# Changing a minibinder against a DsbD N-terminal domain protein

Our target is the thiol:disulfide interchange protein DsbD N-terminal domain-containing protein from a Flavobacteriales bacterium.

Target sequence: MFAILPLLGLLSVSPDASPASWTFSARTLPNGQVSIELVATLEKGWHLYATELPSDQGPVPTSFRFEPSKAYEVVGKLVEPDPVVGYDINFGMVVRHHSGTPRFELIIDPVAKGPFLVEGEVEYMVCNEKTCLPPVAVPFSIRVTPHAK

Starting minibinder: GGNAKKALKEFKEFLEEAIEKYGLPKDVAKRIKKAFKKMLKKVEKGGKSLEELIREFFQEFIKILPPEQRRPIAKDFRDVLKVLVAILQ

Backbone model:
């Protein structure tokens, strides 16, 4: 008989515990500014919440924190897709949320002449029609190489 | 084995501290304790990792809480979950 019922036996380490994943990238714009792109991909039926919500007694909103840096200056404010407004049965209230592949954008103006990092984290919370997961904070570190010319 | 016991102890302490810190009503505290006991039975059955079961606990837990305390306690839960994941590695 097996003395060890599968160690990790199953190797069934859950391949991913989250119905959301993030992609963080930079794209140089024609004018030399840089678009910092923060993109969530949500599994079908799942949503995350907008950065501003109608009530402070509901779910945790999506929030972005950028570490201070002298390598660049922020141009304007974070650009967010138009959220869907609707009733959320999990919280019994009207909320603002995103599904699918919401893309958040921060425009920056490089000050440094060489490569630098845009660092921070996103905090978010996801739910479907039945359940909510705990809030998660995901760090990001985005390499930006300013154009020389 | 031992890491799971440590994580469960830490999680139980978190729940007890949240009840006291936020002055949760007795009926709310009872529902939290009942949900924790239900989770422990699922741990005994096996089939899911402790991390998965704690995440599933959250879906009942957040609905038990008074509305004004959902966000602060959910953020505390996020923080304890980081600790628990570290213990379980």
């Amino acid at each position: 008989m097996f003395a060890i019922l599968p160690l990790l036996g199953l190797l069934s380490v859950s391949p991913d515990a989250s119905p959301a994943s993030w992609t963080f990238s930079a794209r140089t714009l024609p004018n030399g500014q840089v678009s910092i792109e923060l993109v969530a991909t949500l599994e079908k039926g799942w949503h995350l919440y907008a950065t501003e919500l109608p009530s402070d007694q509901g779910p945790v909103p999506t929030s972005f924190r950028f570490e201070p840096s002298k390598a660049y200056e922020v141009v304007g404010k974070l650009v967010e897709p138009d959220p869907v407004v609707g009733y959320d049965i999990n919280f019994g209230m009207v909320v603002r949320h995103h599904s699918g592949t919401p893309r958040f954008e921060l425009i920056i103006d490089p000050v440094a002449k060489g490569p630098f990092l845009v660092e921070g984290e996103v905090e978010y919370m996801v739910c479907n029609e039945k359940t909510c997961l705990p809030p998660v904070a995901v760090p990001f570190s985005i390499r930006v190489t300013p154009h020389a010319k | 084995g031992g890491n799971a016991k440590k994580a469960l102890k830490e999680f139980k302490e978190f729940l007890e501290e949240a009840i006291e810190k936020y002055g949760l009503p007795k009926d709310v505290a009872k529902r939290i304790k009942k949900a924790f006991k239900k989770m422990l039975k699922k741990v005994e059955k096996g089939g899911k990792s402790l991390e998965e079961l704690i995440r599933e606990f959250f879906q009942e837990f957040i609905k038990i809480l008074p509305p004004e305390q959902r966000r602060p306690i959910a953020k505390d839960f996020r923080d304890v979950l980081k600790v628990l994941v570290a213990i379980l590695q």

Every structure and outcome here comes from computational prediction, and none from measurement.

## Trial 1: R71S

We begin with R71S, which is predicted to be severely damaging. In the starting design, our incumbent, R71 reaches from helix 4 to hydrogen-bond with the backbone of target S55 and P59 while resting against D56 and P61. Serine only grazes this loop, and the binder shifts position. It is probably too short to reach those backbone groups.

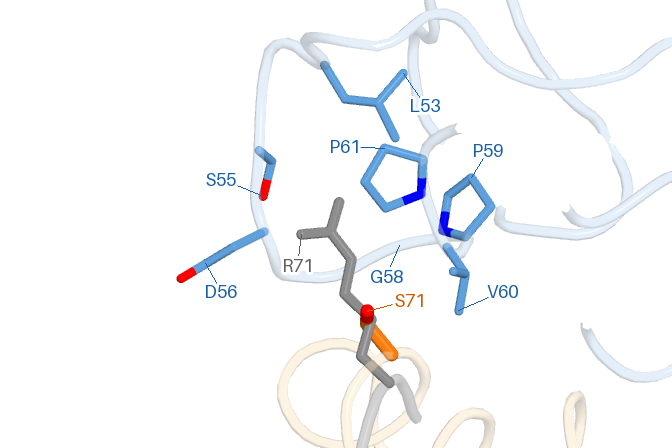
R71S beside target S55, D56, P59 and P61, with the old side chain in gray, the new in orange and target residues in blue. Only one of the repeated predictions is pictured each time, with dashes for its possible hydrogen bonds; a bond that most other predictions lack is treated as absent in the text.

## Trial 2: R55Y, F58T and L81Y

Together, R55Y, F58T and L81Y are predicted to be highly damaging. All three original residues touch target P134, and F58, on helix 3, also lies against target M125, C132, L133 and P135. The variant cannot be placed reliably. Taking a broad ring off that nonpolar patch is a plausible cause, though we cannot separate the changes.

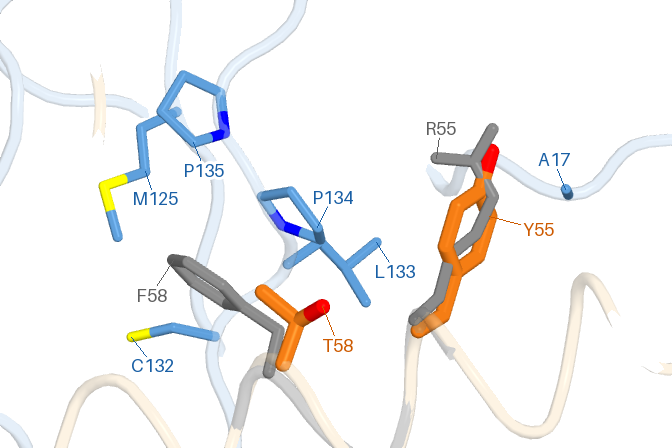
F58T and R55Y, overlaid on the earlier pose, near target M125 and C132 through P135.

## Trial 3: D76E, V80F, L81N and A86P

The prediction for D76E, V80F, L81N and A86P, all in helix 4, is strongly damaging. Only L81 has a steady partner in the incumbent, target P134, and the variant finds no dependable orientation. Asparagine may be too polar for that contact, and proline may disrupt the binder's helix.

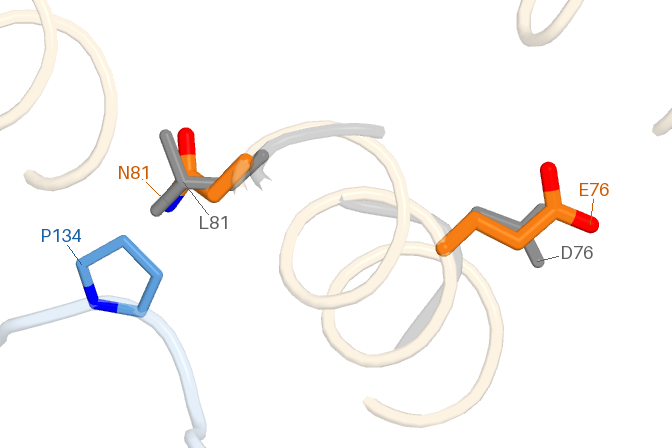
L81N and D76E, shown with target P134.

## Trial 4: E68A, K75L and L81I

Next come E68A, K75L and L81I, predicted to be damaging, though less so. Binder position 68 still brushes target Q57, and 81 still meets P134. Leucine at 75 keeps lysine's contact with target V60 but cannot form its salt bridge with E123, and the binder moves. The missing charge pair is the likeliest explanation.

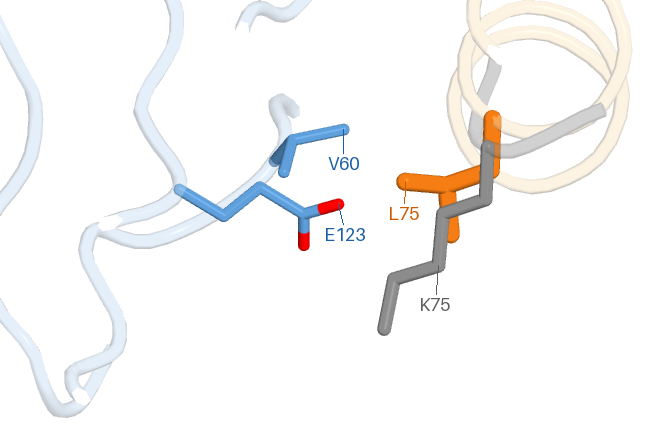
K75L with target V60 and E123.

## Trial 5: E68N, R71N and K82A

Combining E68N, R71N and K82A is predicted to be very damaging. In the incumbent, E68 and K82 merely skim target Q57 and A137, whereas R71 bonds to the target's backbone. The variant's placement is uncertain. Asparagine can donate hydrogen bonds, but like serine it may lack the reach needed at 71.

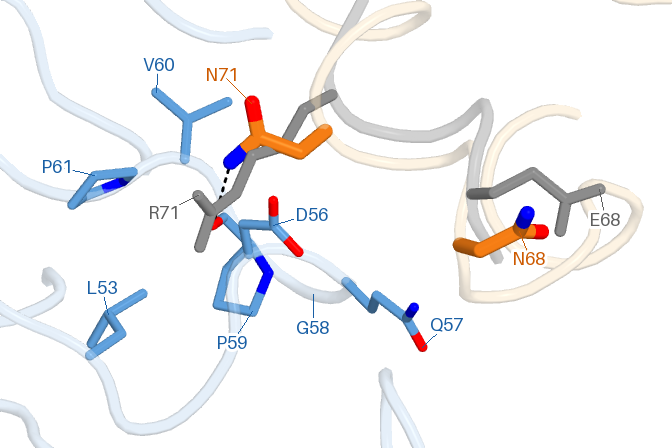
R71N and E68N beside the target loop from D56 to P61.

## Trial 6: Q59R, K63M and K75F

With Q59R, K63M and K75F, the predicted effect is severely damaging. The incumbent's Q59 hydrogen-bonds to target T131, its K63 to the backbone of target K130, and its K75 pairs with target E123. Methionine and phenylalanine cannot reproduce the lysines' polar interactions, which may be why no convincing complex emerges.

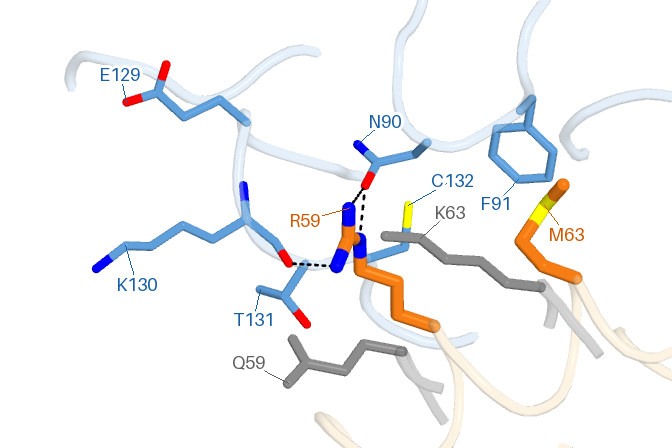
Q59R and K63M near target N90, F91, K130 and T131.

## Trial 7: A74M

A74M, on its own, is predicted to be advantageous. Alanine at this helix 4 position touches only target P135. Methionine keeps that contact and extends to target P59, V60, F91 and M125, apparently filling a hydrophobic hollow with its long, flexible side chain. Binder Q59 also gains contact with target C132, including a hydrogen bond to its backbone. This design becomes the incumbent.

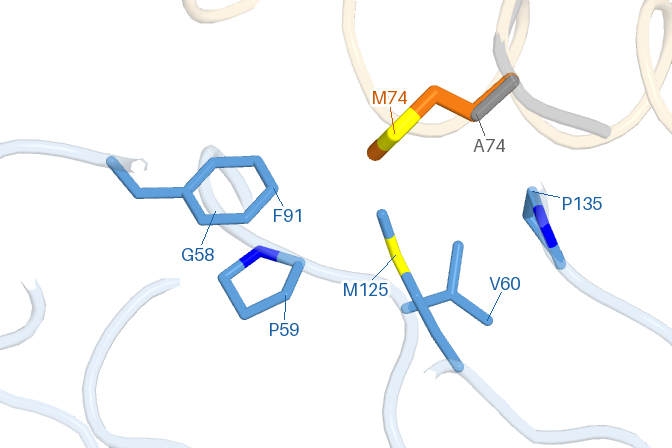
A74M among target P59, V60, F91, M125 and P135.

## Trial 8: E51R, E68D, M74N and K75N

Now take E51R, E68D, M74N and K75N, a set predicted to be highly damaging. Binder E51 and E68 have little or no target contact, so suspicion falls on the others. M74N puts a polar amide where methionine fills the hollow, and K75N removes the charge facing target E123. The variant has no trustworthy placement to check this against.

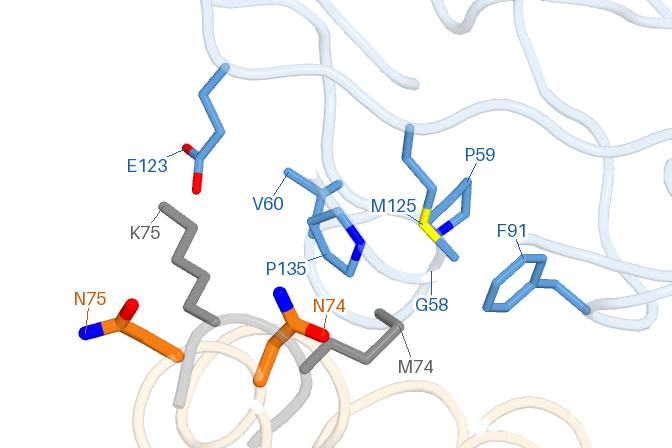
M74N and K75N, superimposed on the earlier pose, with target V60, F91, E123 and M125.

## Trial 9: N3S, R55Q, E68S and M74F

N3S, R55Q, E68S and M74F are predicted to be tolerated, about level with the incumbent, which we keep. Phenylalanine at 74 meets target V60, F91, M125 and P135, though not P59, suggesting that the hollow accepts another large hydrophobic group. Glutamine at 55 preserves contact with target L133, serine at 68 still brushes Q57, and position 3 stays off the interface. Binder R78 also settles against target E123.

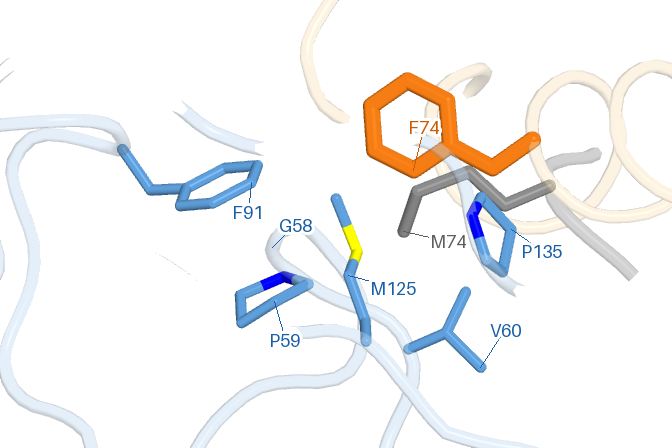
M74F with target P59, V60, F91, M125 and P135.

## Trial 10: F58M, R70N, R71Y and R78L

The set F58M, R70N, R71Y and R78L is predicted to be strongly damaging. It replaces the ring on the target's nonpolar patch, along with the arginines that lean on target F91, bond to the backbone of S55 and P59, and pair with E123. With so much altered and the binding geometry unresolved, we cannot single out a cause.

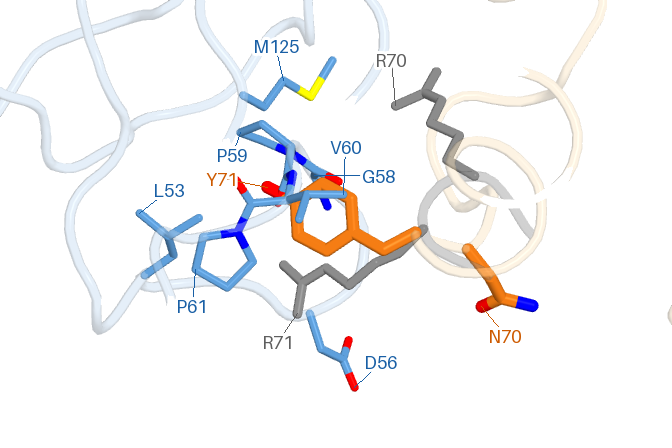
R71Y and R70N, laid over the earlier pose, near target D56, P59, P61 and M125.

## Trial 11: Q59N, P67V, R70G and L81A

For Q59N, P67V, R70G and L81A, the prediction is very damaging. Binder N59 and V67 keep their predecessors' contacts, but G70 loses target F91 and A81 loses target P134. The binder shifts, and new hydrogen bonds from R71 to the backbone of target D56 and Q57 do not compensate. Lost packing may be responsible, and glycine may also loosen helix 4.

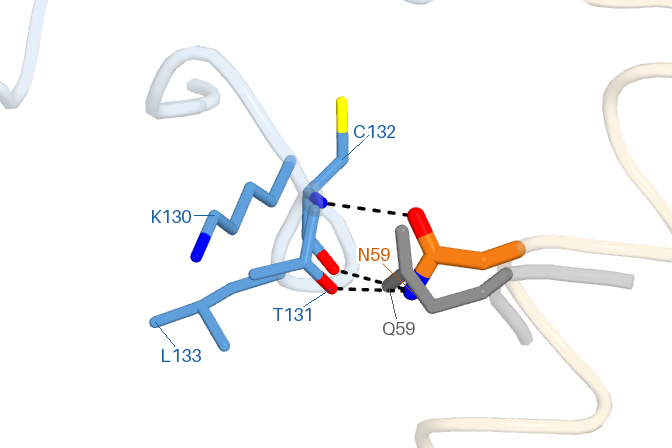
Q59N alongside target K130 through L133.

## Trial 12: R71F

The single change R71F is predicted to be severely damaging. Phenylalanine lies along the target loop from D56 to P61 but cannot make arginine's hydrogen bonds. Binder P67 also loses target Q57, and M74 loses P135. Taken with serine and asparagine, this suggests that the loop needs both reach and hydrogen-bond donors. Touching more of it is not enough.

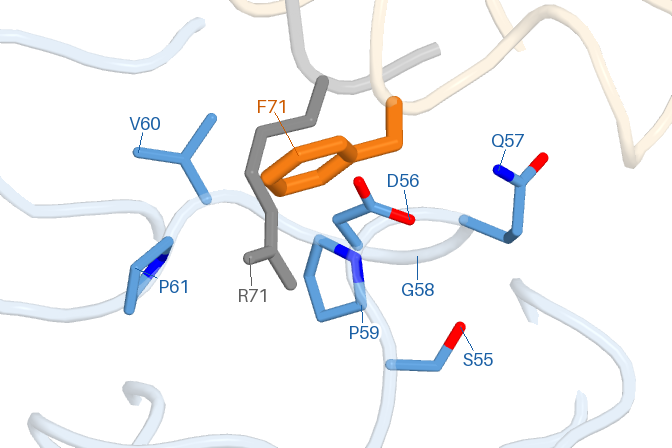
R71F against the target loop from S55 to P61.

## Trial 13: S49A, F58V and L81A

S49A, F58V and L81A together come out as highly damaging in the prediction. Binder S49 sits in a loop with no steady target partner, but F58 and L81 both meet target P134. Their replacements remain hydrophobic, yet the variant cannot be docked with confidence, so size probably matters here as well.

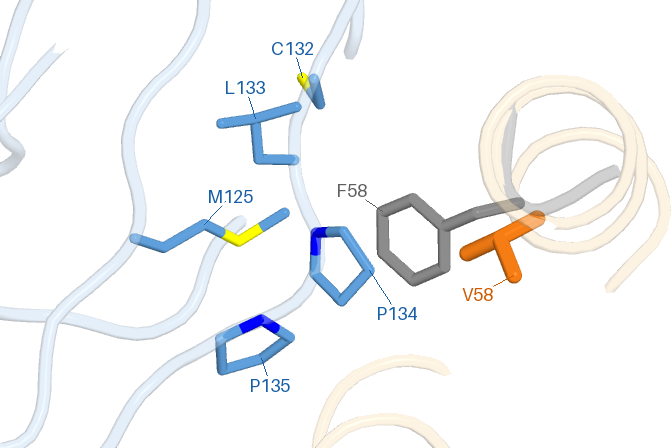
F58V, overlaid on the earlier pose, with target M125 and C132 through P135.

## Trial 14: K26E, Q59F and K75R

K26E, Q59F and K75R are predicted to be advantageous. Phenylalanine at 59 gives up glutamine's hydrogen bonds but spreads across target N90, K130, T131 and C132. Arginine at 75 loses target V60 while keeping the E123 salt bridge, and position 26, in helix 2, makes no steady contact. Broader packing at 59 may explain the gain, though it is not isolated. All three changes enter the incumbent.

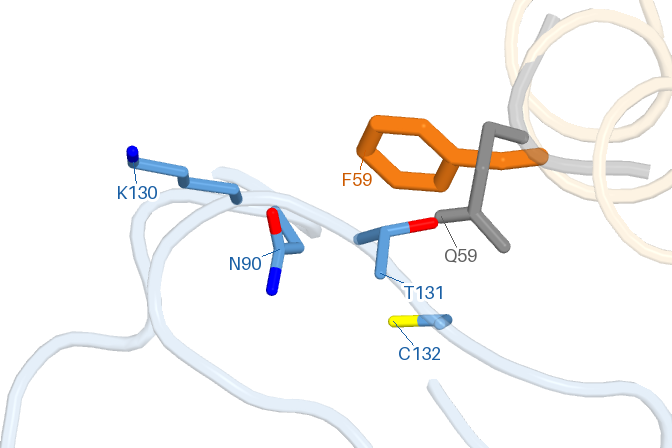
Q59F, with the old binder laid onto the new pose, beside target N90, K130, T131 and C132.

## Trial 15: A18V, F59Y, L81Y and V85I

Adding A18V, F59Y, L81Y and V85I has an advantageous predicted effect. Tyrosine at 59 retains the ring's contacts and adds a hydrogen bond to target N90, a sensible match for this partly polar surface. Binder Y81 rests on target P134 as leucine does, while 18 and 85 have no steady partners. The new bond may help, but the credit belongs to the set, which we carry forward.

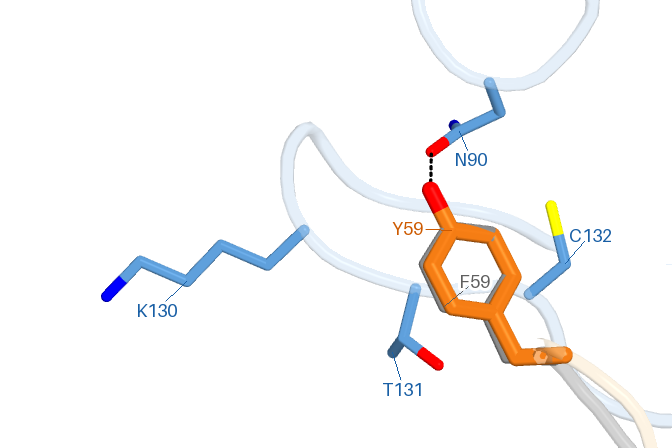
F59Y with target N90, K130, T131 and C132.

## Trial 16: R55G, Y59F, P67K and Y81F

R55G, Y59F, P67K and Y81F are predicted to be strongly damaging. Glycine at 55 loses target L133, F59 loses the hydrogen bond to N90, and K67 only grazes Q57, although F81 keeps P134. Elsewhere, binder K63 loses its bond to the backbone of target N90, and R70 lets go of target Q57 and F91. The cost seems spread across the interface.

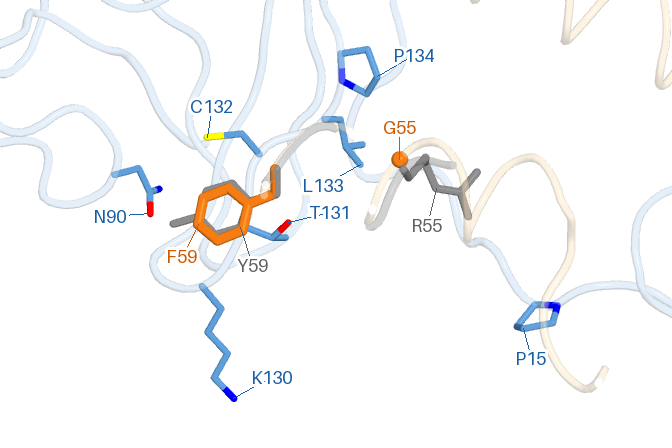
Y59F and R55G near target N90 and K130 through P134.

## Trial 17: F58M, I62F, P67K and R75Q

The predicted result of F58M, I62F, P67K and R75Q is very damaging. The binder again gives up its ring at 58, and glutamine cannot form a salt bridge with target E123. Phenylalanine may also crowd the place where I62 meets target F91 and C132, while lysine replaces the proline against Q57. No reliable arrangement emerges, so the cause remains open.

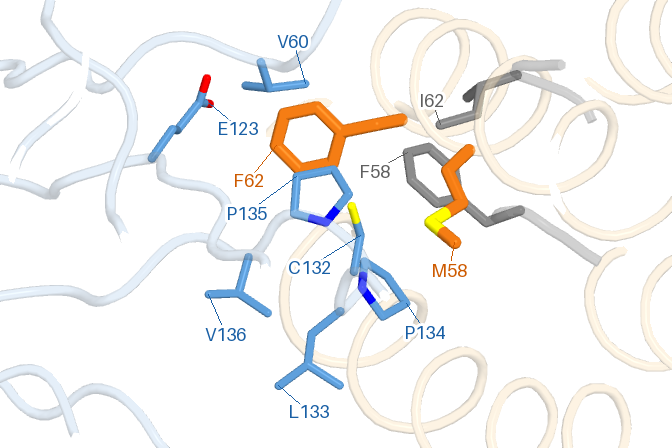
F58M and I62F with target C132 through V136.

## Trial 18: K63S, P67N and M74I

K63S, P67N and M74I are predicted to be severely damaging. Serine loses the bond to the backbone of target N90, asparagine scarcely reaches Q57, and isoleucine misses P59 and M125. Binder R71, R75 and R78 each lose some packing too. New contacts, including a salt bridge from R55 to target D16, do not offset this. Short, branched isoleucine may fill the hollow poorly, but it is not tested alone.

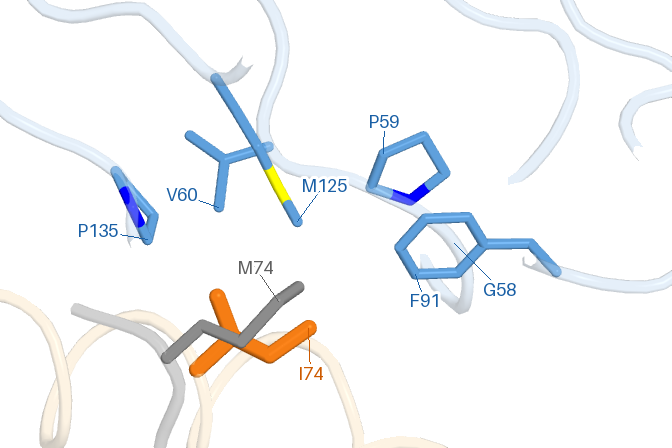
M74I amid target P59, V60, F91, M125 and P135.

## The design with A18V, K26E, Q59Y, A74M, K75R, L81Y and V85I

The best design is the incumbent from trial 15. Its accumulated changes are predicted to be strongly advantageous over the start, and its interface is modelled with confidence.

Final sequence: GGNAKKALKEFKEFLEEVIEKYGLPEDVAKRIKKAFKKMLKKVEKGGKSLEELIREFFYEFIKILPPEQRRPIMRDFRDVYKVLIAILQ

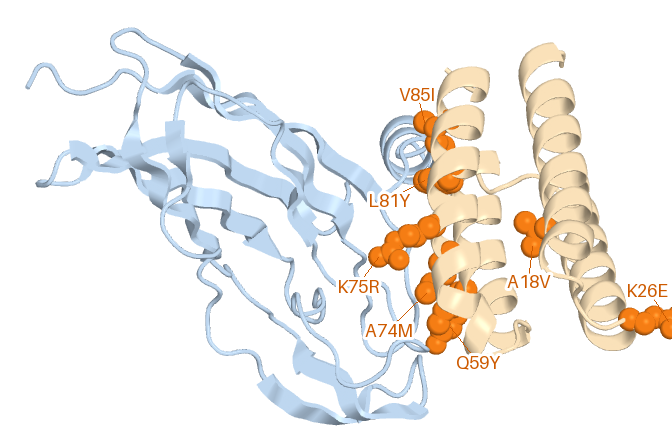
The whole final complex, with the target pale blue, the binder pale orange and side chains that differ from the start as orange spheres.

So what does this target want? The predictions favor a hydrophobic center presented by binder helices 3 and 4. That means F58 against target M125 and C132 through P135, and a large nonpolar residue, methionine or phenylalanine, at 74. Binder I62 meets target F91, while F77 and a bulky residue at 81 cover P134.

Around that center, they favor polar groups with reach. Binder R71 bonds to the backbone of target S55 and P59, R70 to that of Q57, and K63 to that of N90. Positive charges at 75 and 78 pair with target E123, and tyrosine at 59 combines packing with a hydrogen bond to N90. The evidence is cleanest at 71 and 74, where single changes are tested.

The predictions argue against replacing R71, even with a ring that covers more of the loop. Less directly, they argue against shrinking F58, making 74 short or polar, neutralizing 75 or 78, replacing K63 or P67, and putting glycine or proline within the contacting helices.